# Side-chain swaps in a minibinder facing the methionines of a CopC domain protein

Methionine, with its long, flexible, sulfur-bearing side chain, is the signature residue of this site. The target, a CopC domain-containing protein from Alphaproteobacteria, displays a cluster of them to a 79-residue minibinder. All structures and outcomes described here come from computation, and none has been measured in an experiment.

Target sequence: MPFRSRPPIKLATFAFALGTLALATAVEAHPRLVASSPAANGTIASTNELKLTFSEALVAQFSGMNVLMTDMPGMKMTSPMSVGAVTSTVAADGKTLVGTLKTPLPAGTYTLGWHAVTADTHRVEGSYSFTVK

Starting binder: MIVEEDFLQKTDLKGRIHRFDYIIKLENGKYLPYALASHYDGDNVESWGFEPDEGQDSLDDALKVLETAFDNFVFFFDN

Co-folded model of the target and the binder:
Amino acid sequence: MPFRSRPPIKLATFAFALGTLALATAVEAHPRLVASSPAANGTIASTNELKLTFSEALVAQFSGMNVLMTDMPGMKMTSPMSVGAVTSTVAADGKTLVGTLKTPLPAGTYTLGWHAVTADTHRVEGSYSFTVK
Amino acid sequence: MIVEEDFLQKTDLKGRIHRFDYIIKLENGKYLPYALASHYDGDNVESWGFEPDEGQDSLDDALKVLETAFDNFVFFFDN
């Protein structure tokens, strides 16, 4: 049996397919929100501190968050209301955006909106809802 | 049918006025509180509508819902 029953063309095809897969994974390596406190759709006790952990290092002065109240106990709001300024810093890990409020959030339903700029200059943004008891 | 129409108001130490103008409707045996919230800061006025999540079993319960919502509304502006 000749050793050439498996032609080198298959090796070249596999190398091209692996290269294509590597390109797909590079596109999916965009910065992402990895963890949050409060969690998305979570329920927490009152807090004055919000934490968002990202997959990549952040630039503090271009990153931030805002909080809107959307419901109060027993009543729905026709439009969201800002809870005031959120002071944002980046924690020692370089990847956690820490938002601080002047006072703890009262019971209600909230939307946390965020924007983050990573050290490699990508801007990402998102939002999620949470409840305070 | 509107069974109560009144307001809640507080003026803070900075002279800002926080106001709920409210009604309570009685429909199908339930009390339904509605409010128009207003915040006055000098010449600036902002307003929000408040609607009931669910009907309340008594007028007192509907008033408590309004009072709690008003206290939260004031809290957001006291700082």
């Amino acid at each position: 049996m000749p050793f050439r029953s498996r032609p080198p063309i298959k090796l070249a095809t596999f190398a091209f397919a692996l290269g294509t897969l590597a390109l797909a994974t590079a596109v999916e390596a965009h910065p992402r929100l990895v963890a949050s406190s409060p969690a998305a759709n979570g329920t927490i006790a009152s807090t004055n501190e919000l934490k968002l952990t990202f997959s990549e290092a952040l630039v503090a002065q271009f990153s931030g968050m805002n909080v809107l109240m959307t419901d109060m106990p027993g009543m729905k709001m026709t439009s969201p209301m800002s809870v005031g300024a959120v002071t944002s810093t980046v924690a020692a890990d370089g990847k956690t955006l820490v938002g601080t409020l002047k006072t703890p959030l009262p019971a209600g339903t909230y939307t946390l909106g965020w924007h983050a700029v990573t050290a490699d200059t990508h801007r990402v943004e998102g939002s999620y809802s949470f409840t305070v008891k | 049918m509107i069974v109560e129409e009144d307001f809640l108001q507080k003026t803070d130490l900075k002279g800002r006025i926080h106001r709920f103008d409210y009604i309570i409707k009685l429909e199908n045996g339930k009390y339904l509180p509605y409010a128009l919230a207003s915040h006055y800061d000098g010449d600036n006025v902002e307003s929000w509508g408040f609607e009931p999540d669910e009907g309340q079993d008594s007028l007192d319960d509907a008033l408590k819902v309004l009072e709690t919502a008003f206290d939260n509304f004031v809290f957001f502006f006291d700082n």

At the outset, the binder's fourth strand and the loop after it make backbone hydrogen bonds to target G74, K76 and T78. Its helix lies across target M72, M75, M81 and P106. Each step alters the baseline, meaning the best design so far, and is judged against it.

## 1. G to H at position 49 and F to Y at position 50

On the binder's fourth strand, G49 hydrogen-bonds through its backbone to target T78, and F50 rests against target M72, M75 and M77. The variant scores below the baseline and is dropped. It yields no reliable model of the complex, so its contacts are unknown. Histidine may crowd the strand pairing, or the tyrosine hydroxyl may sit poorly among methionines, but the two effects cannot be separated.

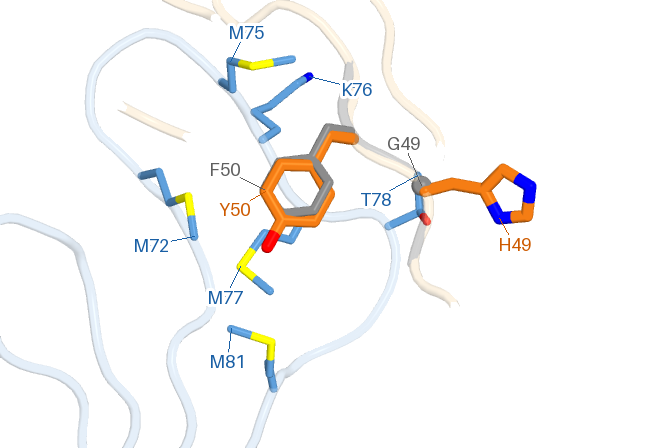
G to H at position 49 and F to Y at position 50, with old side chains gray, new ones orange, and target residues including M72, M75, M77 and T78 blue. Throughout, dashed lines are the polar contacts of just the one model drawn; the description keeps to bonds found in a majority of the models.

## 2. D to S at position 53

Binder D53, in the loop after that strand, shares a backbone hydrogen bond with target G74 and touches G74 and K76. The modelled interaction gets stronger, and S53 enters the baseline. Serine keeps that bond, adds hydrogen bonds to the backbone of target G74 and M75, and leans on M75. A small hydroxyl that can both donate and accept probably suits this exposed backbone better than a carboxylate does.

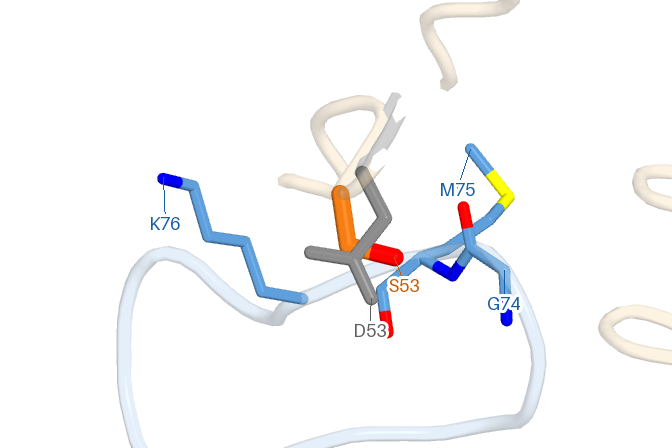
D to S at position 53, beside target G74, M75 and K76.

## 3. D to E at position 41

D41, on the binder's third strand, has no lasting contact with the target. The swap scores about level with the baseline and is not kept. Glutamate carries the same charge on a longer arm and likewise finds no steady partner.

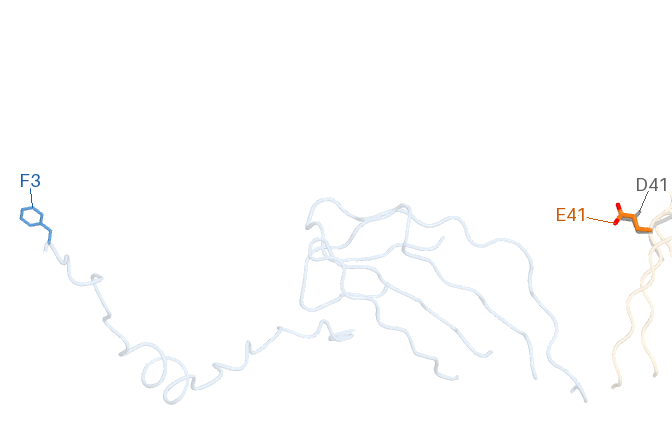
D to E at position 41, with target F3.

## 4. H to V at position 39 and W to Y at position 48

Binder H39, on the third strand, makes no persistent contact, while W48, on the fourth, covers target M77 and M81. The pair is predicted to be harmless but brings no gain, so the baseline stands. V39 remains unengaged, and Y48 only grazes target M81, which suggests that the broad tryptophan ring is not essential.

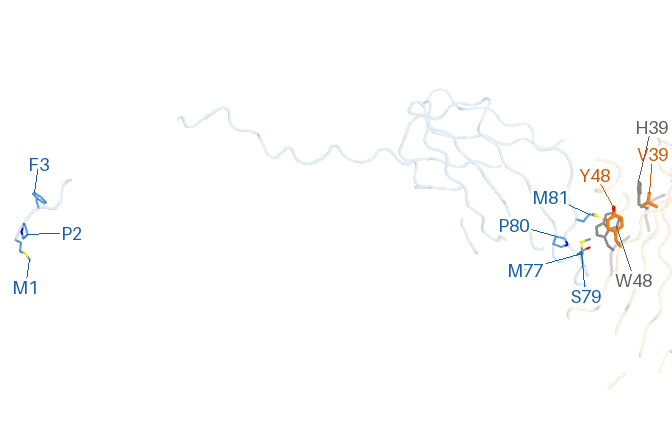
H to V at position 39 and W to Y at position 48, with target residues including F3, M77 and M81.

## 5. F to L at position 50

The ring of binder F50 sits among target M72, M75 and M77. Leucine scores above the baseline and is carried forward. It meets the same methionines, while binder N72 gains a hydrogen bond to the backbone of target A107 and binder S53 loses one to G74. A smaller aliphatic group may fit the cluster more comfortably and let the rest of the interface settle.

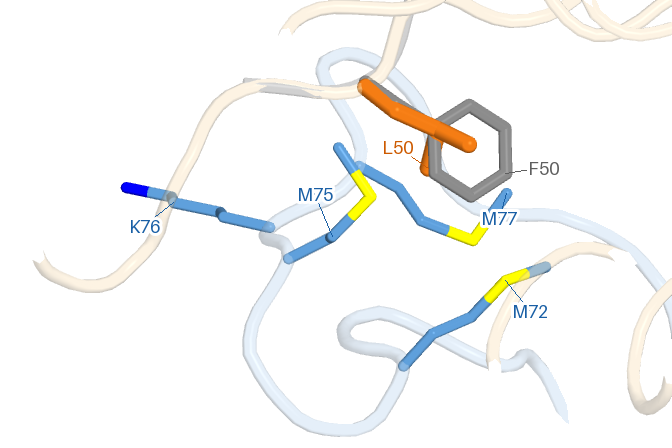
F to L at position 50, among target M72, M75 and M77.

## 6. V to M at position 65

From the binder's helix, V65 touches target G74 and M75. The prediction hardly moves, and valine stays. Methionine reaches the same partners, but binder S53 and A69 each lose a contact with target M75, perhaps offsetting any benefit of the extra length.

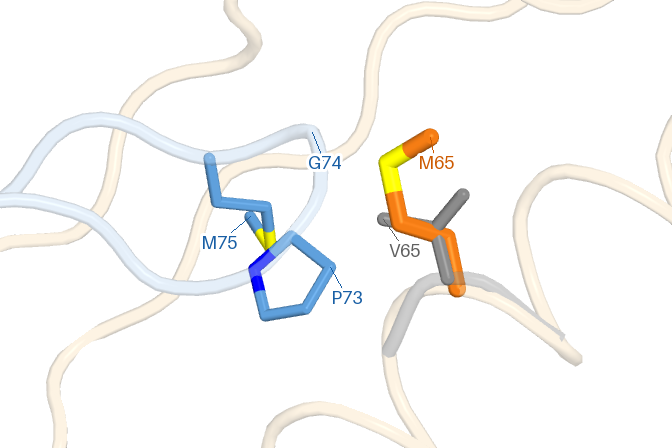
V to M at position 65, near target P73, G74 and M75.

## 7. L to Y at position 50 and N to E at position 79

Binder L50 nestles against target M72, M75 and M77, and the binder's terminal N79 touches and hydrogen-bonds to target T103. The modelled interaction gets much weaker, and both swaps are discarded. Y50 still meets the methionines, but binder N72 loses its bond to target A107, and E79 merely brushes target K102.

Neither swap is isolated here. Tyrosine at position 50 also features in the setback of step 1, however, so a bulky ring with a polar tip in this nonpolar cluster is the likelier cause.

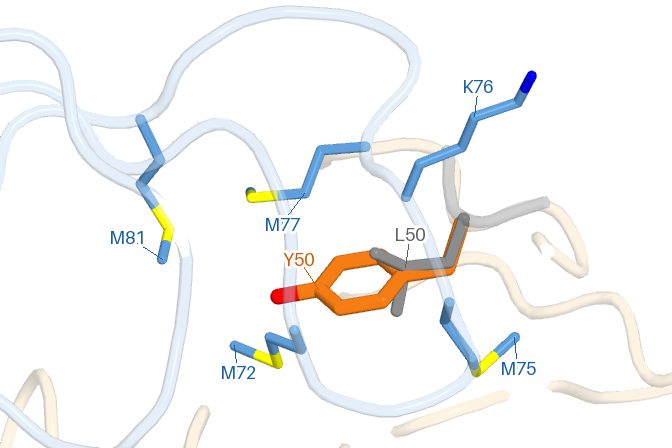
L to Y at position 50, with target M72, M75, M77 and M81.

## 8. F to M at position 76

At the end of the binder's helix, F76 lies against target M81, V83 and P106. This swap is predicted to be helpful, and the baseline takes it up. M76 holds those partners and also reaches target M69. A flexible chain plausibly follows this uneven hydrophobic surface better than a rigid ring.

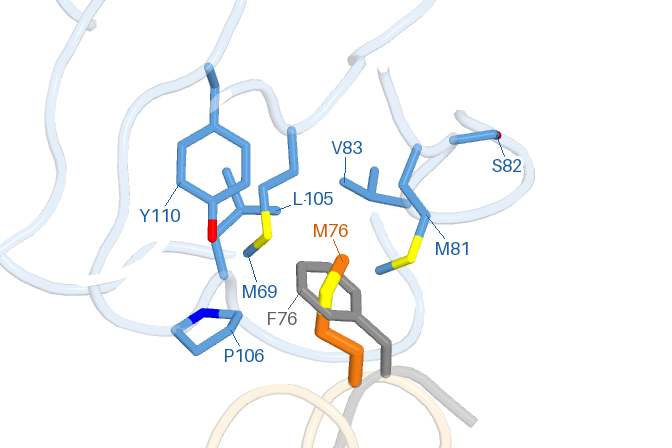
F to M at position 76, facing target M69, M81, V83 and P106.

## 9. N to T at position 79

In the current baseline, binder N79 rests on target K102. Threonine makes no appreciable difference to the prediction and is not adopted. Its contact shifts to target T103, apparently an even trade at the edge of the site.

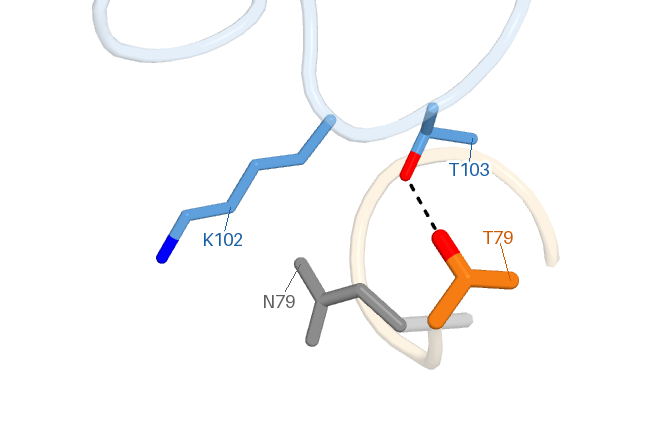
N to T at position 79, beside target K102 and T103.

## 10. G to D at position 29

G29 occupies a binder loop away from the target. The variant scores on a par with the baseline, which keeps glycine. Aspartate makes no steady contact either, so the added charge is probably too remote to matter.

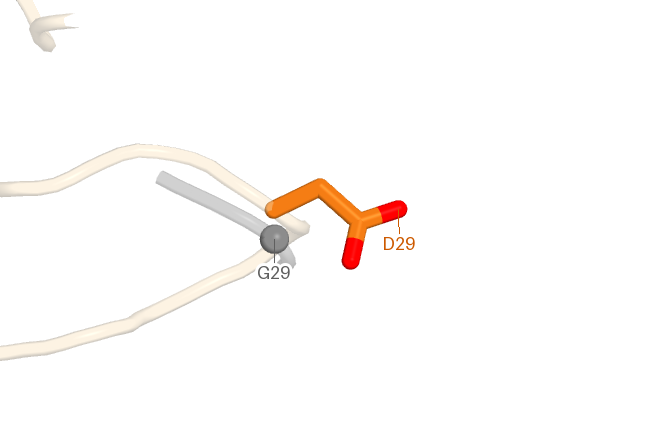
G to D at position 29, with no target residue near enough to draw.

## 11. E to Q at position 54

Binder loop residue E54 only skims target G74. Removing its charge is predicted to be neutral, and the baseline is unchanged. Glutamine makes the same glancing contact, suggesting that this position counts for much less than neighbouring S53.

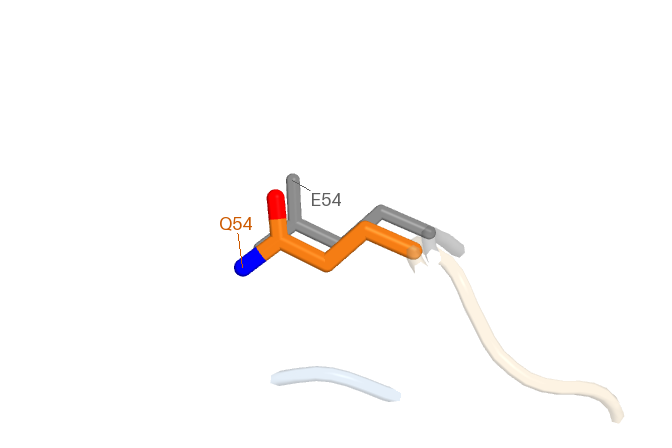
E to Q at position 54, with no target residue within drawing range.

## 12. P to Q at position 52

P52 closes the binder's fourth strand and has only faint contact with target G74 and M75. The variant scores far below the baseline, so proline remains. Q52 forms a hydrogen bond to the backbone of target G74, but binder S53 loses its bonds to G74 and M75, along with its packing against G74. Proline's restricted backbone probably holds S53 in position, showing how a residue can matter while touching little itself.

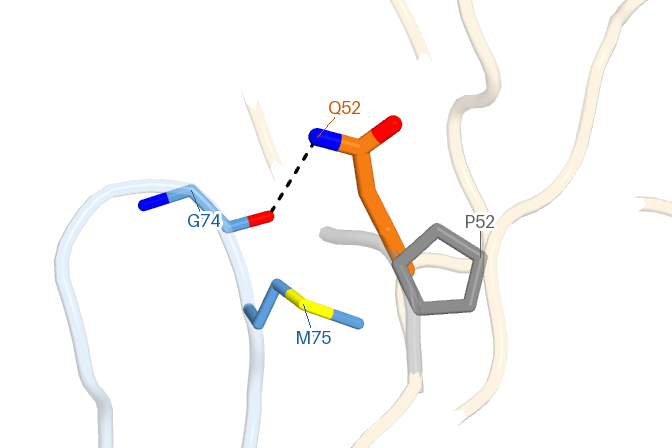
P to Q at position 52, next to target G74 and M75.

## 13. F to A at position 75

On the binder's helix, F75 spreads over target T103, P104 and P106. The modelled interaction stays about as strong, and the swap is not taken up. A75 has no stable contact, while binder S53 gains a hydrogen bond to target G74 and binder T68 meets target P73. Either the ring contributes little or these gains make up for it.

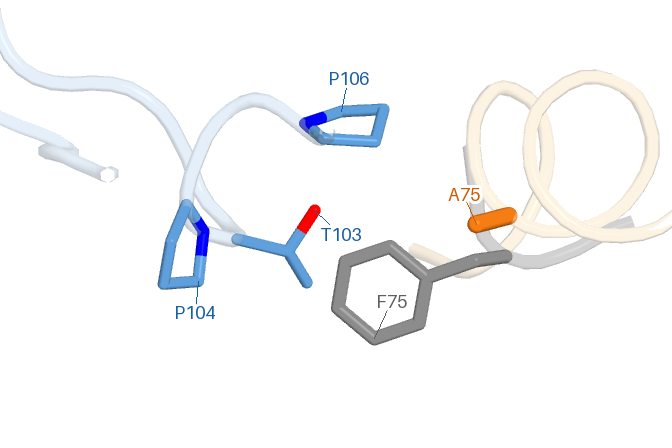
F to A at position 75, opposite target T103, P104 and P106.

## 14. W to Y at position 48 and M to I at position 76

Binder W48 contacts target M77 and M81, and binder M76 contacts target M69, M81, V83 and P106. Together the swaps are predicted to be harmless, though the baseline does not change. Both new residues keep their predecessors' partners. A smaller aromatic ring at 48 and a branched aliphatic chain at 76 appear to be adequate substitutes.

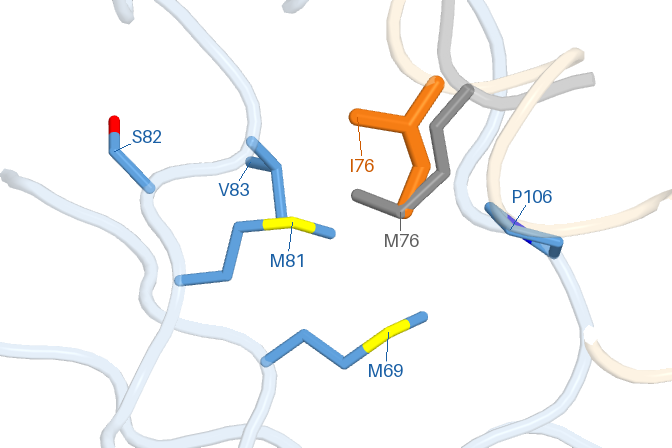
M to I at position 76, against target M69, M81, V83 and P106.

## 15. N to Q at position 79

Binder N79 lies against target K102. Lengthening the amide leaves the prediction essentially where it is, and asparagine is retained. Glutamine touches the same lysine, consistent with a tolerant chain end.

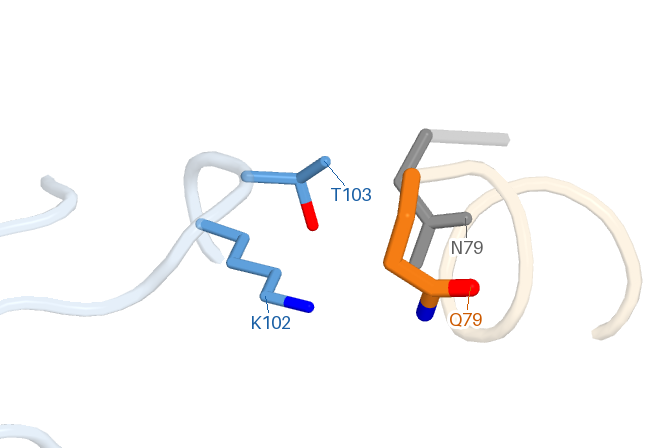
N to Q at position 79, near target K102 and T103.

## 16. N to S at position 72

N72, in the binder's helix, touches target P106 and hydrogen-bonds to the backbone of A107. With serine the modelled interaction gets stronger, making this the new baseline. S72 preserves both contacts and adds target P73. Elsewhere, binder F20 meets target M72, binder T68 meets P73, and binder S53 gains a bond to G74. The shorter side chain may let the helix draw closer without giving up its polar anchor.

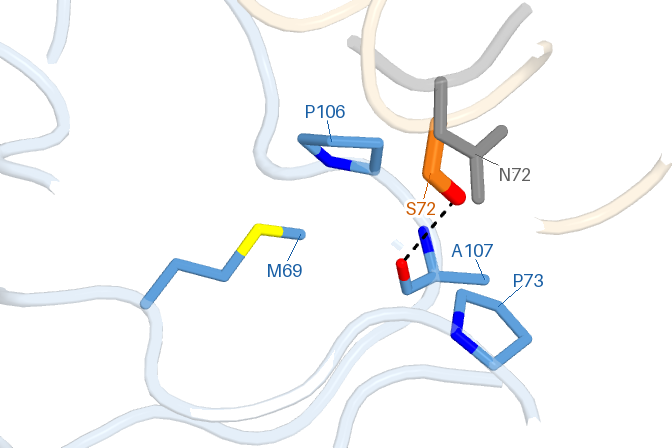
N to S at position 72, with target M69, P73, P106 and A107.

## 17. F to L at position 73

Binder F73 reaches from the helix to target M72 and M81. The swap is predicted to be harmful and is set aside. Leucine touches both methionines, yet the contacts of binder F20 with target M72 and of binder T68 with P73 disappear. The full ring may be needed to support the surrounding packing, so the lesson of position 50 does not carry over.

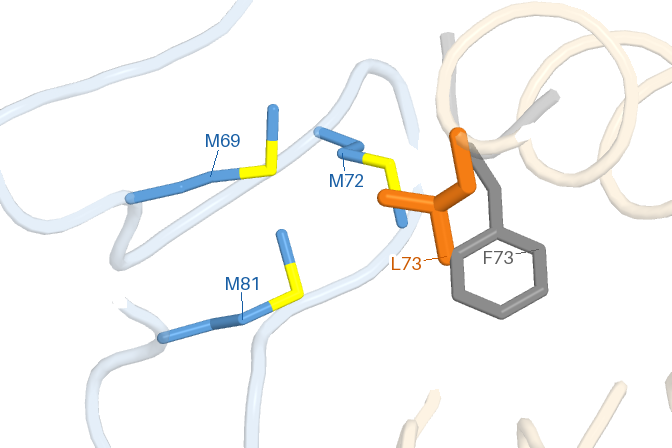
F to L at position 73, beside target M69, M72 and M81.

## 18. F to A at position 75 and D to P at position 78

Binder F75 now rests on target P106, and D78, in the binder's tail, just grazes target T103. The pair scores above the baseline, and both swaps are kept. A75 still touches P106, and P78 settles against T103, although binder M76 loses contact with target Y110.

Alanine alone makes little difference in step 13, which points to the proline or to the combination. Proline may stiffen the tail and offer a nonpolar face, but it is not tested alone.

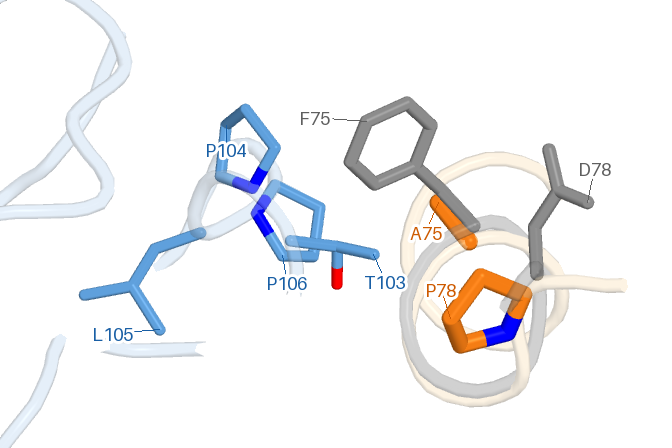
F to A at position 75 and D to P at position 78, along target T103, P104, L105 and P106.

## 19. M to V at position 76

Binder M76 sits against target M69, M81, V83 and P106. Valine scores about even with the baseline, and methionine stays. V76 reaches the same residues, so aliphatic character seems to matter more here than length or flexibility.

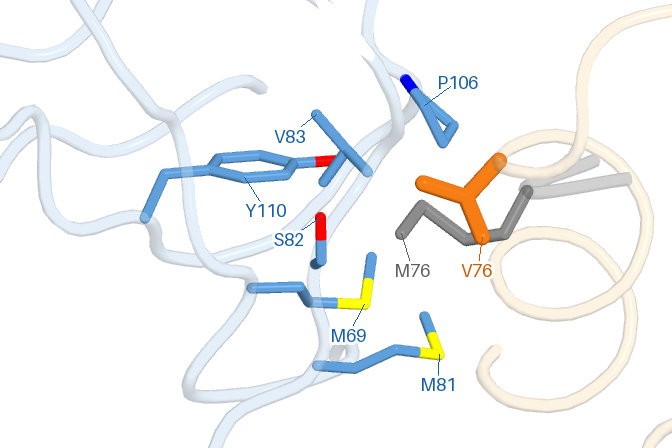
M to V at position 76, with target M69, M81, V83, P106 and Y110.

## The resulting design

The best design overall is the one from step 18, which scores far above the start. It differs from the starting binder in carrying L50, S53, S72, A75, M76 and P78.

Final binder: MIVEEDFLQKTDLKGRIHRFDYIIKLENGKYLPYALASHYDGDNVESWGLEPSEGQDSLDDALKVLETAFDSFVAMFPN

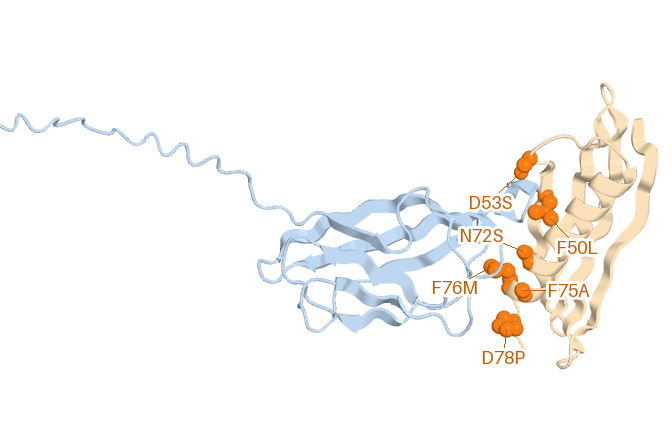
The whole final complex, with the target pale blue, the binder pale orange, and side chains that differ from the start as orange spheres.

## What this target wants from a binder

The predictions favor a binder that pairs with the target's backbone and surrounds its methionines with well-fitted nonpolar groups. Binder G49, E51 and S53 supply the backbone bonds to target T78, K76 and G74. Serine is preferred to aspartate at 53, with P52 probably setting its position. Another small hydroxyl, binder S72, is favored beside the backbone of target A107.

For hydrophobic packing, the predictions favor leucine at binder position 50, phenylalanine at 73, and an aliphatic chain at 76, where methionine, isoleucine and valine all appear to serve. Binder V65, L66 and A69 enclose target M75, and position 48 accepts tryptophan or tyrosine. At the rim, binder A75 and P78 are favored as a pair, while the swaps tried at 29, 39, 41 and 54, and the uncharged ones at 79, change little.

The predictions argue against glutamine in place of binder P52 and against trimming F73 to leucine. They also disfavor both variants with tyrosine at 50, though each carries a second swap that may share the blame.